# Side-chain replacements in a minibinder against an Ignicoccus MobB domain protein

The target is a molybdopterin-guanine dinucleotide biosynthesis protein B (MobB) domain-containing protein from Ignicoccus. Its site comprises a largely hydrophobic helix face and the neighboring strands and loops. The binder is a helical minibinder of 69 residues.

Target sequence: MKLVIQVVGFRKRGKSTLIEYLLEELKKYGLKAKVVKETKHGLLDVDSGDTKRFTSRGAEEVYLLCKDGIRFQKMGRPSLEELVDSLDGLIIVEGGKSIKRRDWYAVLAVREGWEEKVLWKPLVLDVMRREDSARVKAIELAKRISVLYKALSCPVASFTHQHSANSSSPDA

Starting binder sequence: MSFFAKLAIMLKKLVKGELSEEEKREALFNFVRYGQSPAFYEEVRKKLSKEEREKAKKYFKKVGMEFNV

Predicted complex (target, then binder):
């Protein structure tokens, strides 16, 4: 099952703040998300010298097993879409202003009406404006996302299947 | 045909298992956005049989959305 929520907007429109609140609210529904963010920095700069030494010598991937988790570094930059397409579950994407996917639900973070037109997406789940509270939006969005996630995880065939199980008894 | 009439027909197709995956994603988007609208409920009562409405209620209850048709 895969549900992609794309939070998109120009710089300083509150995208990260919204995502932080959204992650908190989604946890209340038992949902954990994978977050994908493009950064304007062009270089991997995430670890001590050992990771850099290994990748400098041709390591394709480095797994650093830490006390509280795993840090993973993969060399070679995919497109944002390629990365998101390789993931499953609930995925929150921060960015991708030019990406127009019919299978992604977009949340627009805007200040001005013209931004909505420039940031146009096929499926806009919500719009957060300057006057909106990111916390209030996150509460509303988490409920909507929880419903979408459950709906996409629960095929309608399972509802119709309960009737057919009774009607398939042997004819005599 | 009005928007809510079309949406009610999509709900009928959903409960009958007749939507493609693309249609299902778009319909679910609209059900989440408009699923509490009295105008939508009115069209659902017109377009769906009592049995179909009960299936829809069960589906939405299971996914955590109130649907009072």
């Amino acid at each position: 099952m895969k549900l992609v929520i794309q939070v998109v907007g120009f710089r300083k429109r509150g995208k990260s703040t919204l995502i932080e609140y959204l992650l908190e609210e989604l946890k209340k529904y038992g949902l954990k998300a994978k977050v994908v963010k493009e950064t304007k920095h062009g270089l991997l700069d995430v670890d001590s010298g050992d990771t850099k030494r290994f990748t400098s010598r041709g390591a394709e991937e480095v797994y650093l097993l830490c006390k509280d988790g795993i840090r993973f570094q993969k060399m070679g930059r995919p497109s944002l879409e390629e990365l998101v397409d390789s993931l499953d579950g609930l995925i929150i994407v921060e960015g991708g202003k030019s990406i127009k996917r019919r299978d992604w639900y977009a949340v627009l973070a805007v200040r001005e009406g013209w931004e909505e037109k420039v940031l146009w997406k096929p499926l806009v789940l919500d719009v957060m404006r300057r006057e909106d509270s990111a916390r209030v939006k996150a509460i509303e969005l988490a409920k909507r996302i929880s419903v979408l996630y459950k709906a996409l995880s629960c095929p309608v065939a399972s509802f119709t299947h309960q009737h057919s199980a009774n009607s398939s008894s042997p004819d005599a | 045909m009005s928007f809510f009439a079309k949406l009610a027909i999509m709900l009928k197709k959903l409960v009958k298992g007749e939507l493609s995956e693309e249609e299902k994603r778009e319909a679910l988007f609209n059900f989440v956005r408009y699923g509490q609208s009295p105008a939508f409920y009115e069209e659902v009562r017109k377009k769906l049989s009592k049995e179909e409405r009960e299936k829809a209620k069960k589906y939405f209850k299971k996914v955590g959305m109130e649907f009072n048709v």

All structures and binding changes here come from a prediction model, and none is measured. Each candidate is built on the running best and compared with it.

## L to M at position 28

Binder L28, in helix 2, packs against target A151 and L152. According to the prediction, the replacement makes the binder no better or worse at holding the target, and it is not kept. M28 contacts only A151, but new packing elsewhere in the binder may compensate.

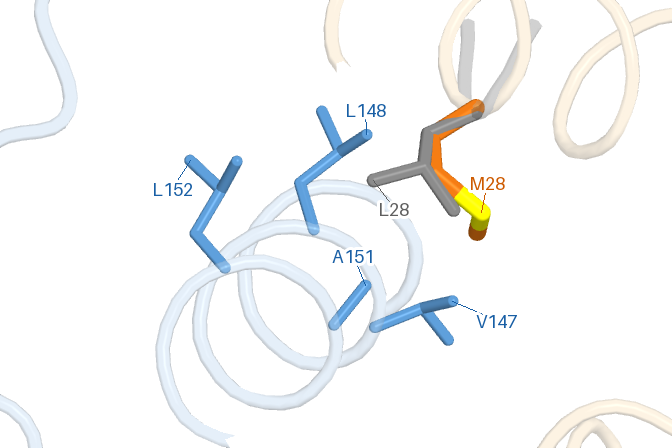
L to M at position 28 near target V147, L148, A151 and L152, with the old side chain gray, the new one orange and target residues blue. In every panel, a dashed line is a polar contact in that particular model; the text follows the consensus of the predictions, so the two can differ.

## M to V at position 65

Binder M65, in a loop, rests on target V147. Applied to the running best, the replacement is predicted to be binding-neutral, so M65 stays. Valine keeps the contact, suggesting that a shorter hydrophobic side chain suffices.

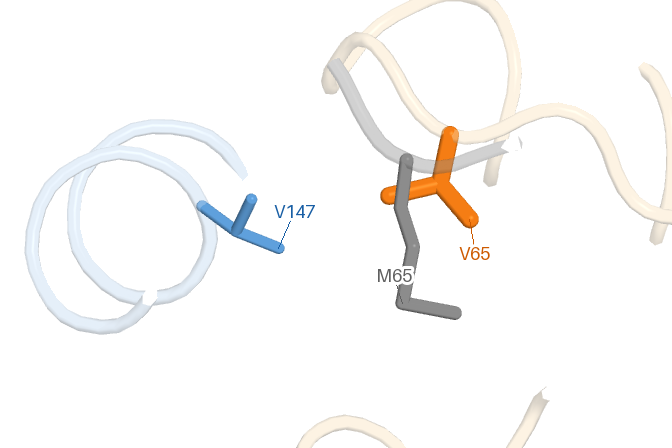
M to V at position 65, beside target V147.

## L to A at position 14 and E to D at position 26

Binder L14, in helix 1, packs against target V156, while E26, in helix 2, only grazes target L123. In summary, the pair is a predicted setback and is dropped. The model cannot place this binder confidently. Lost hydrophobic cover for V156 is a plausible cause, but neither replacement is tested alone.

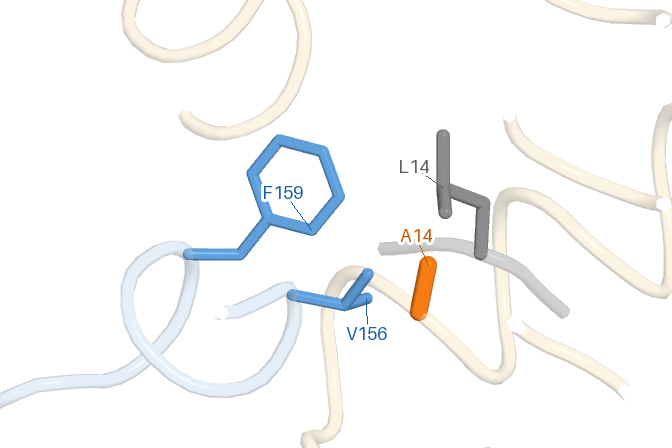
L to A at position 14, with target V156 and F159.

## V to L at position 32

Binder V32, in helix 2, contacts R144, V147 and L148 on the target helix. The replacement probably leaves the binder holding the target much more tightly, as modelled, and this candidate becomes the running best.

L32 packs only against L148, and binder E22 loses its salt bridge to target R102, so the contacts do not explain the gain. Leucine may fit the surface better, and it generally suits a helix better than valine does.

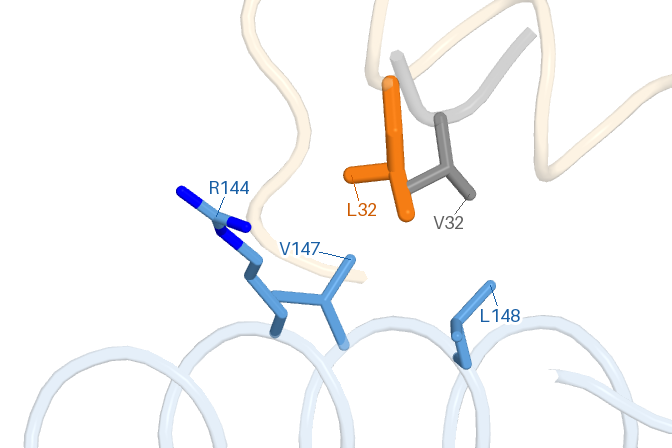
V to L at position 32, with target R144, V147 and L148.

## R to E at position 25 and K to R at position 55

Binder R25, in helix 2, packs against target D103, Y105 and L152. It hydrogen-bonds to the backbone of target K2 and, through its own backbone, to Y105. Binder K55, in helix 4, lies against target F159.

Predicted binding strength for this variant seems far lower than for the running best, and it is discarded. No reliable bound arrangement emerges. Reversing the charge beside acidic D103 is the likelier cause, although the effects cannot be separated.

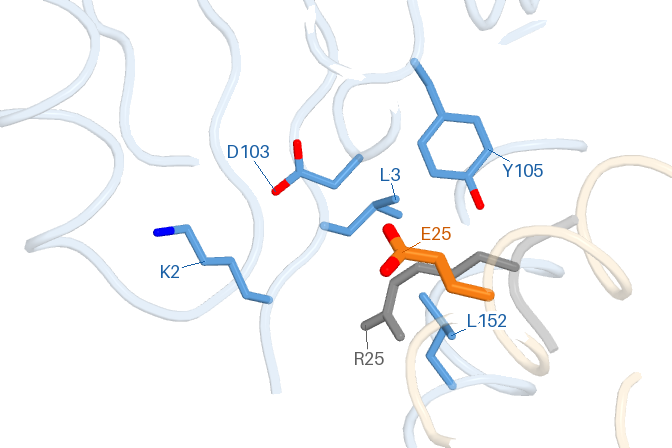
R to E at position 25, with target K2, L3, D103, Y105 and L152.

## F to A at position 29

Binder F29, in helix 2, covers target Y105, L123 and V124. According to the prediction, the replacement makes the binder better at holding the target, and it is carried forward.

A29 touches only Y105, but binder L28 now reaches target L148, binder L32 reaches target L125, and the salt bridge to R102 returns. Although binder R25 and K62 lose some contacts, removing the ring appears to let helix 2 seat better.

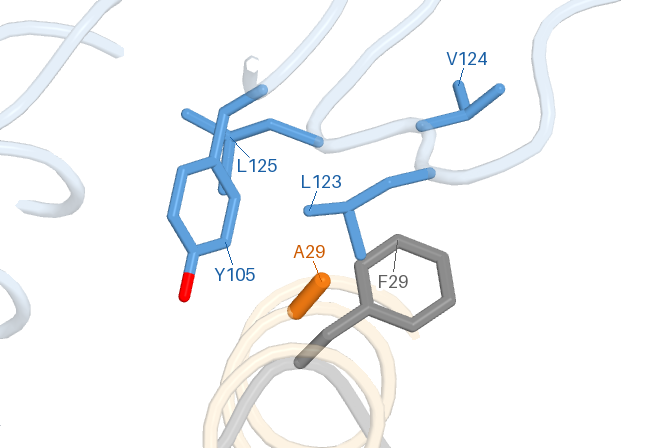
F to A at position 29, with target Y105, L123, V124 and L125.

## K to M at position 58 and M to I at position 65

Binder K58, in helix 4, has no steady target contact, and M65 rests on target V147. Applied to the running best, the pair disfavors binding in the model and is not kept.

M58 just brushes target F159, and I65 retains V147. Binder Y59 loses its hydrogen bond to the backbone of target A151, which may explain the decline, though either replacement could be responsible.

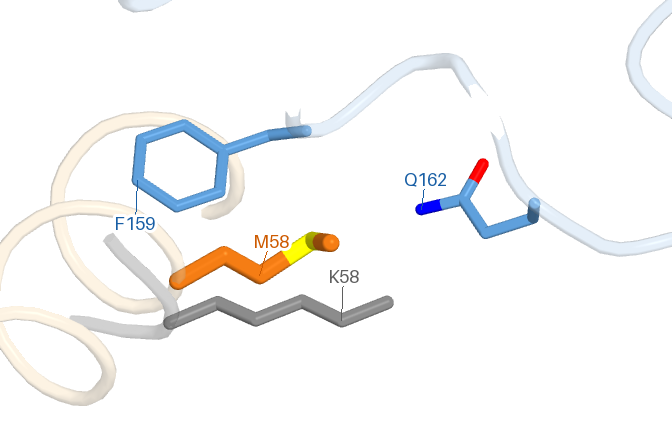
K to M at position 58, with target F159 and Q162.

## K to Y at position 6 and L to F at position 14

In binder helix 1, K6 makes no lasting target contact, while L14 packs against target V156. Taken together, the replacements are a predicted improvement, and both enter the running best.

Y6 also lacks a steady contact, and F14 stays on V156. The larger ring may cover that valine better, but the contacts show no clear gain, and neither replacement can be credited alone.

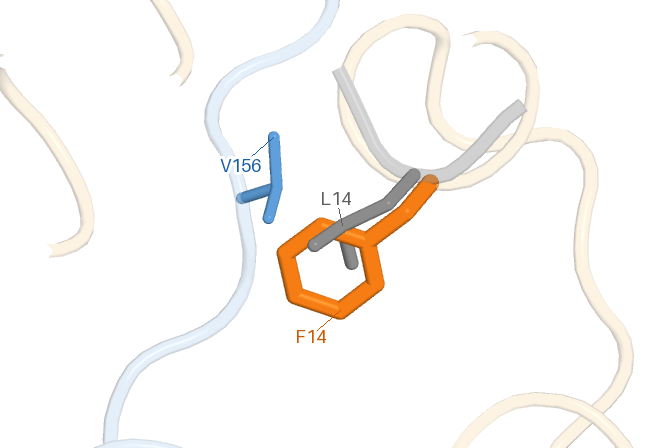
L to F at position 14, beside target V156.

## L to Y at position 32

Binder L32 now packs against target L125, R144, V147 and L148. The model indicates that the replacement probably leaves the binder attached far less tightly, so leucine stays.

Y32 keeps R144 and V147 but loses both leucines, and neighboring binder residues L28 and R33 also lose packing. The rigid, polar-tipped ring seems too large for a space that leucine fills better than the smaller valine.

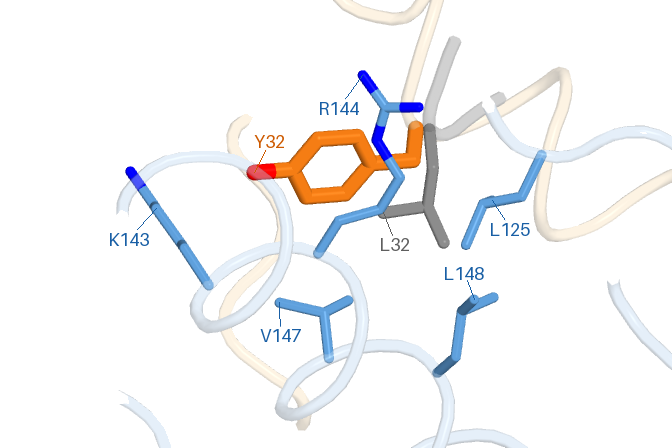
L to Y at position 32, with target L125, K143, R144, V147 and L148.

## A to M at position 29

Binder A29 touches only target Y105. Computed binding strength for the methionine variant seems lower than for the running best, and alanine is retained.

M29 adds target L123, V124 and L125, but binder L32 loses L125, and binder R33 trades its packing on V124 and L125 for hydrogen bonds to their backbone. Like phenylalanine, methionine appears to keep its neighbors from packing well.

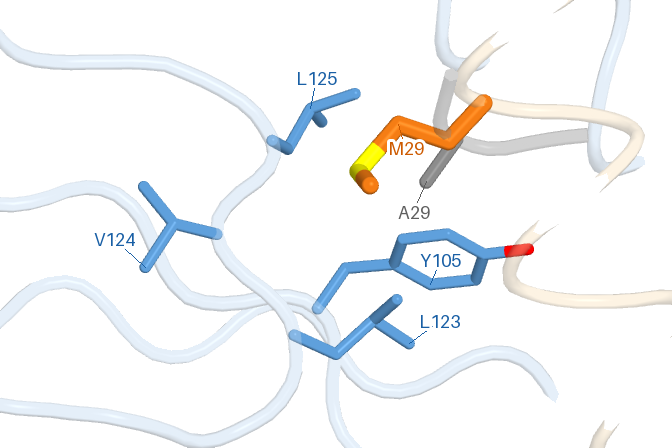
A to M at position 29, with target Y105, L123, V124 and L125.

## E to Q at position 52

Binder E52, in helix 4, has no steady partner on the target. According to the prediction, the binder holds the target about equally well after the replacement, which is not adopted. Q52 also stays free, so this charge probably matters little.

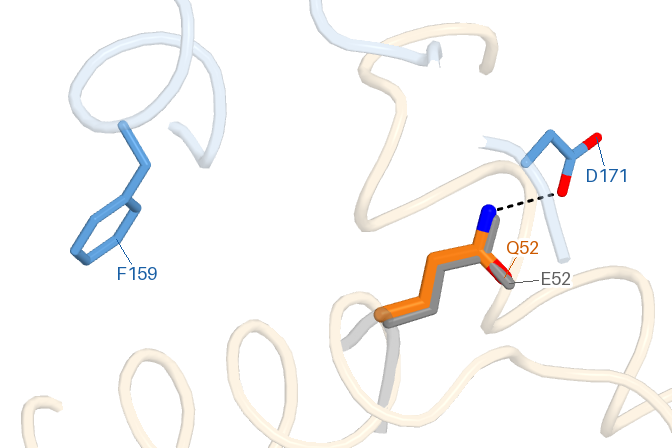
E to Q at position 52, with target F159 and D171.

## E to F at position 26 and V to D at position 63

Binder E26 grazes target L123, while V63, in helix 4, packs against target K150 and A151. Applied to the running best, the pair is predicted to disfavor binding strongly and is dropped.

The binder shifts on the target, and F26 still only skims L123. D63 contacts V147 and forms a salt bridge with K150, but leaves A151. The bridge may not repay the cost of placing a charge against a hydrophobic surface, though F26 could also contribute.

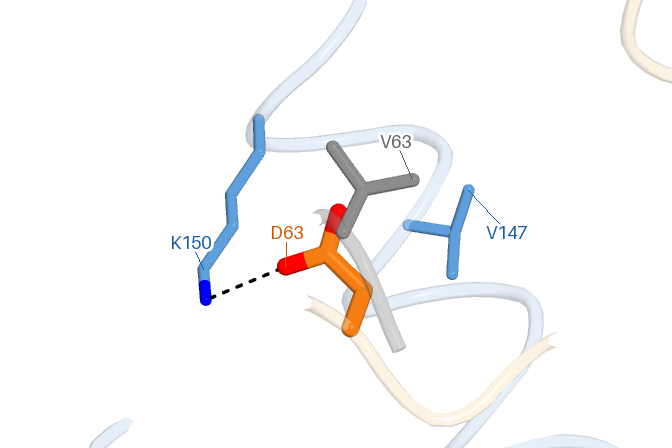
V to D at position 63, with target V147 and K150 and the old binder overlaid on the new pose.

## E to V at position 52 and V to D at position 63

Binder E52 has no steady contact, and V63 sits against target K150 and A151. In summary, this pair is a large predicted setback, and the running best stands.

V52 remains free. D63 touches V147 and K150 without a salt bridge, and binder Y59 loses its hydrogen bonds to the backbone of target A151 and C154. Aspartate is common to both failed pairs at position 63, making it the likely cause, although it is never tested alone.

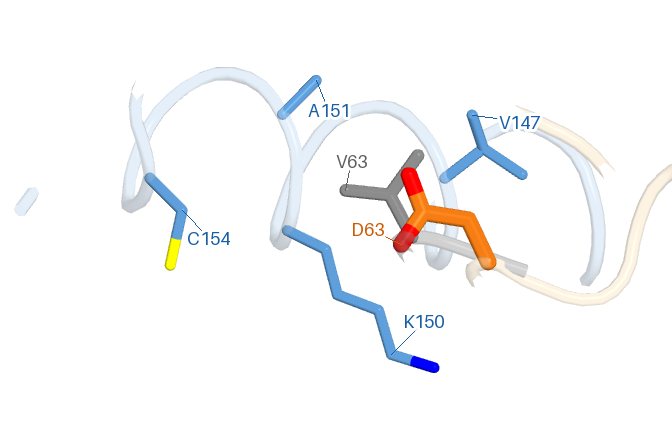
V to D at position 63, with target V147, K150, A151 and C154.

## A to S at position 5 and E to K at position 51

Neither binder A5, in helix 1, nor E51, in helix 4, contacts the target steadily. The pair probably leaves modelled binding just as tight and is not kept. Neither new side chain engages the target, which may be why even a charge reversal is tolerated.

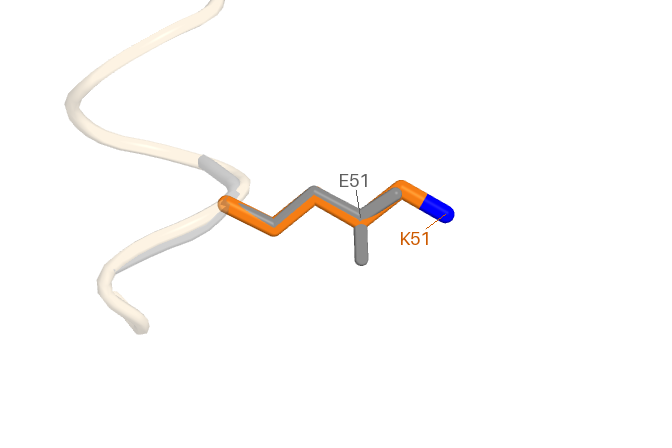
E to K at position 51, with the old binder overlaid on the new pose and no target residue close enough to draw.

## A to K at position 39

Binder A39, in helix 3, makes no steady target contact. Predicted binding strength for the lysine variant seems level with the running best, so A39 stays. K39 is likely too distant from the target to matter.

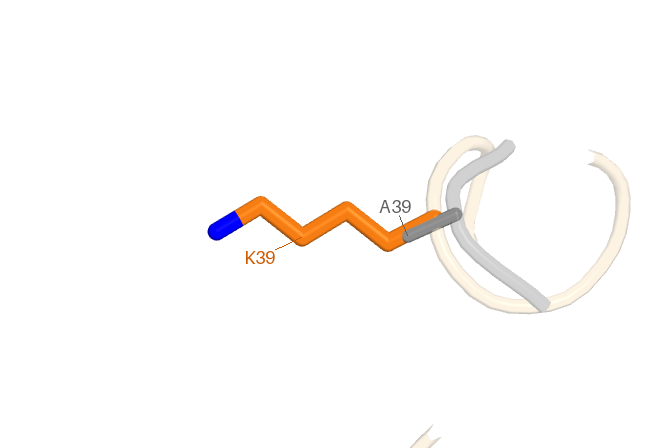
A to K at position 39, with no target residue close enough to draw.

## The final design

The overall best is the candidate that introduces Y6 and F14, and it also carries A29 and L32. Its interface is modelled with confidence, and it is predicted to bind far better than the starting binder.

Final binder sequence: MSFFAYLAIMLKKFVKGELSEEEKREALANFLRYGQSPAFYEEVRKKLSKEEREKAKKYFKKVGMEFNV

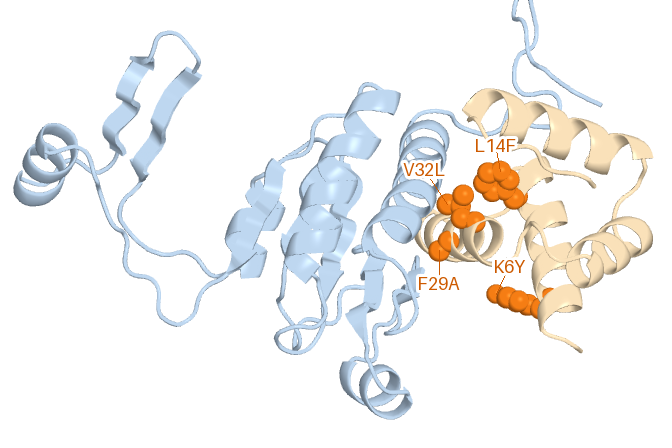
The final complex, with the target pale blue, the binder pale orange and side chains that differ from the start as orange spheres.

## What the target wants from a binder

The predictions favor an interface carried by binder helices 2 and 4. Position 32 does best with leucine, set among target L125, R144, V147 and L148, and position 29 with a small alanine against target Y105. Leucine or methionine serves at position 28. In the final model, binder R25 lies against target D103 and Y105, and binder E22 pairs with target R102.

On helix 4, the favored design keeps Y59, which hydrogen-bonds to the backbone of target A151 and C154, and a nonpolar V63 against target K150 and A151. Sizeable hydrophobic side chains at positions 14 and 65 cover target V156 and V147, respectively.

The predictions argue against bulk at position 29 and tyrosine at 32. On the weaker evidence of paired replacements, they also disfavor acidic residues at 25 or 63 and alanine at 14.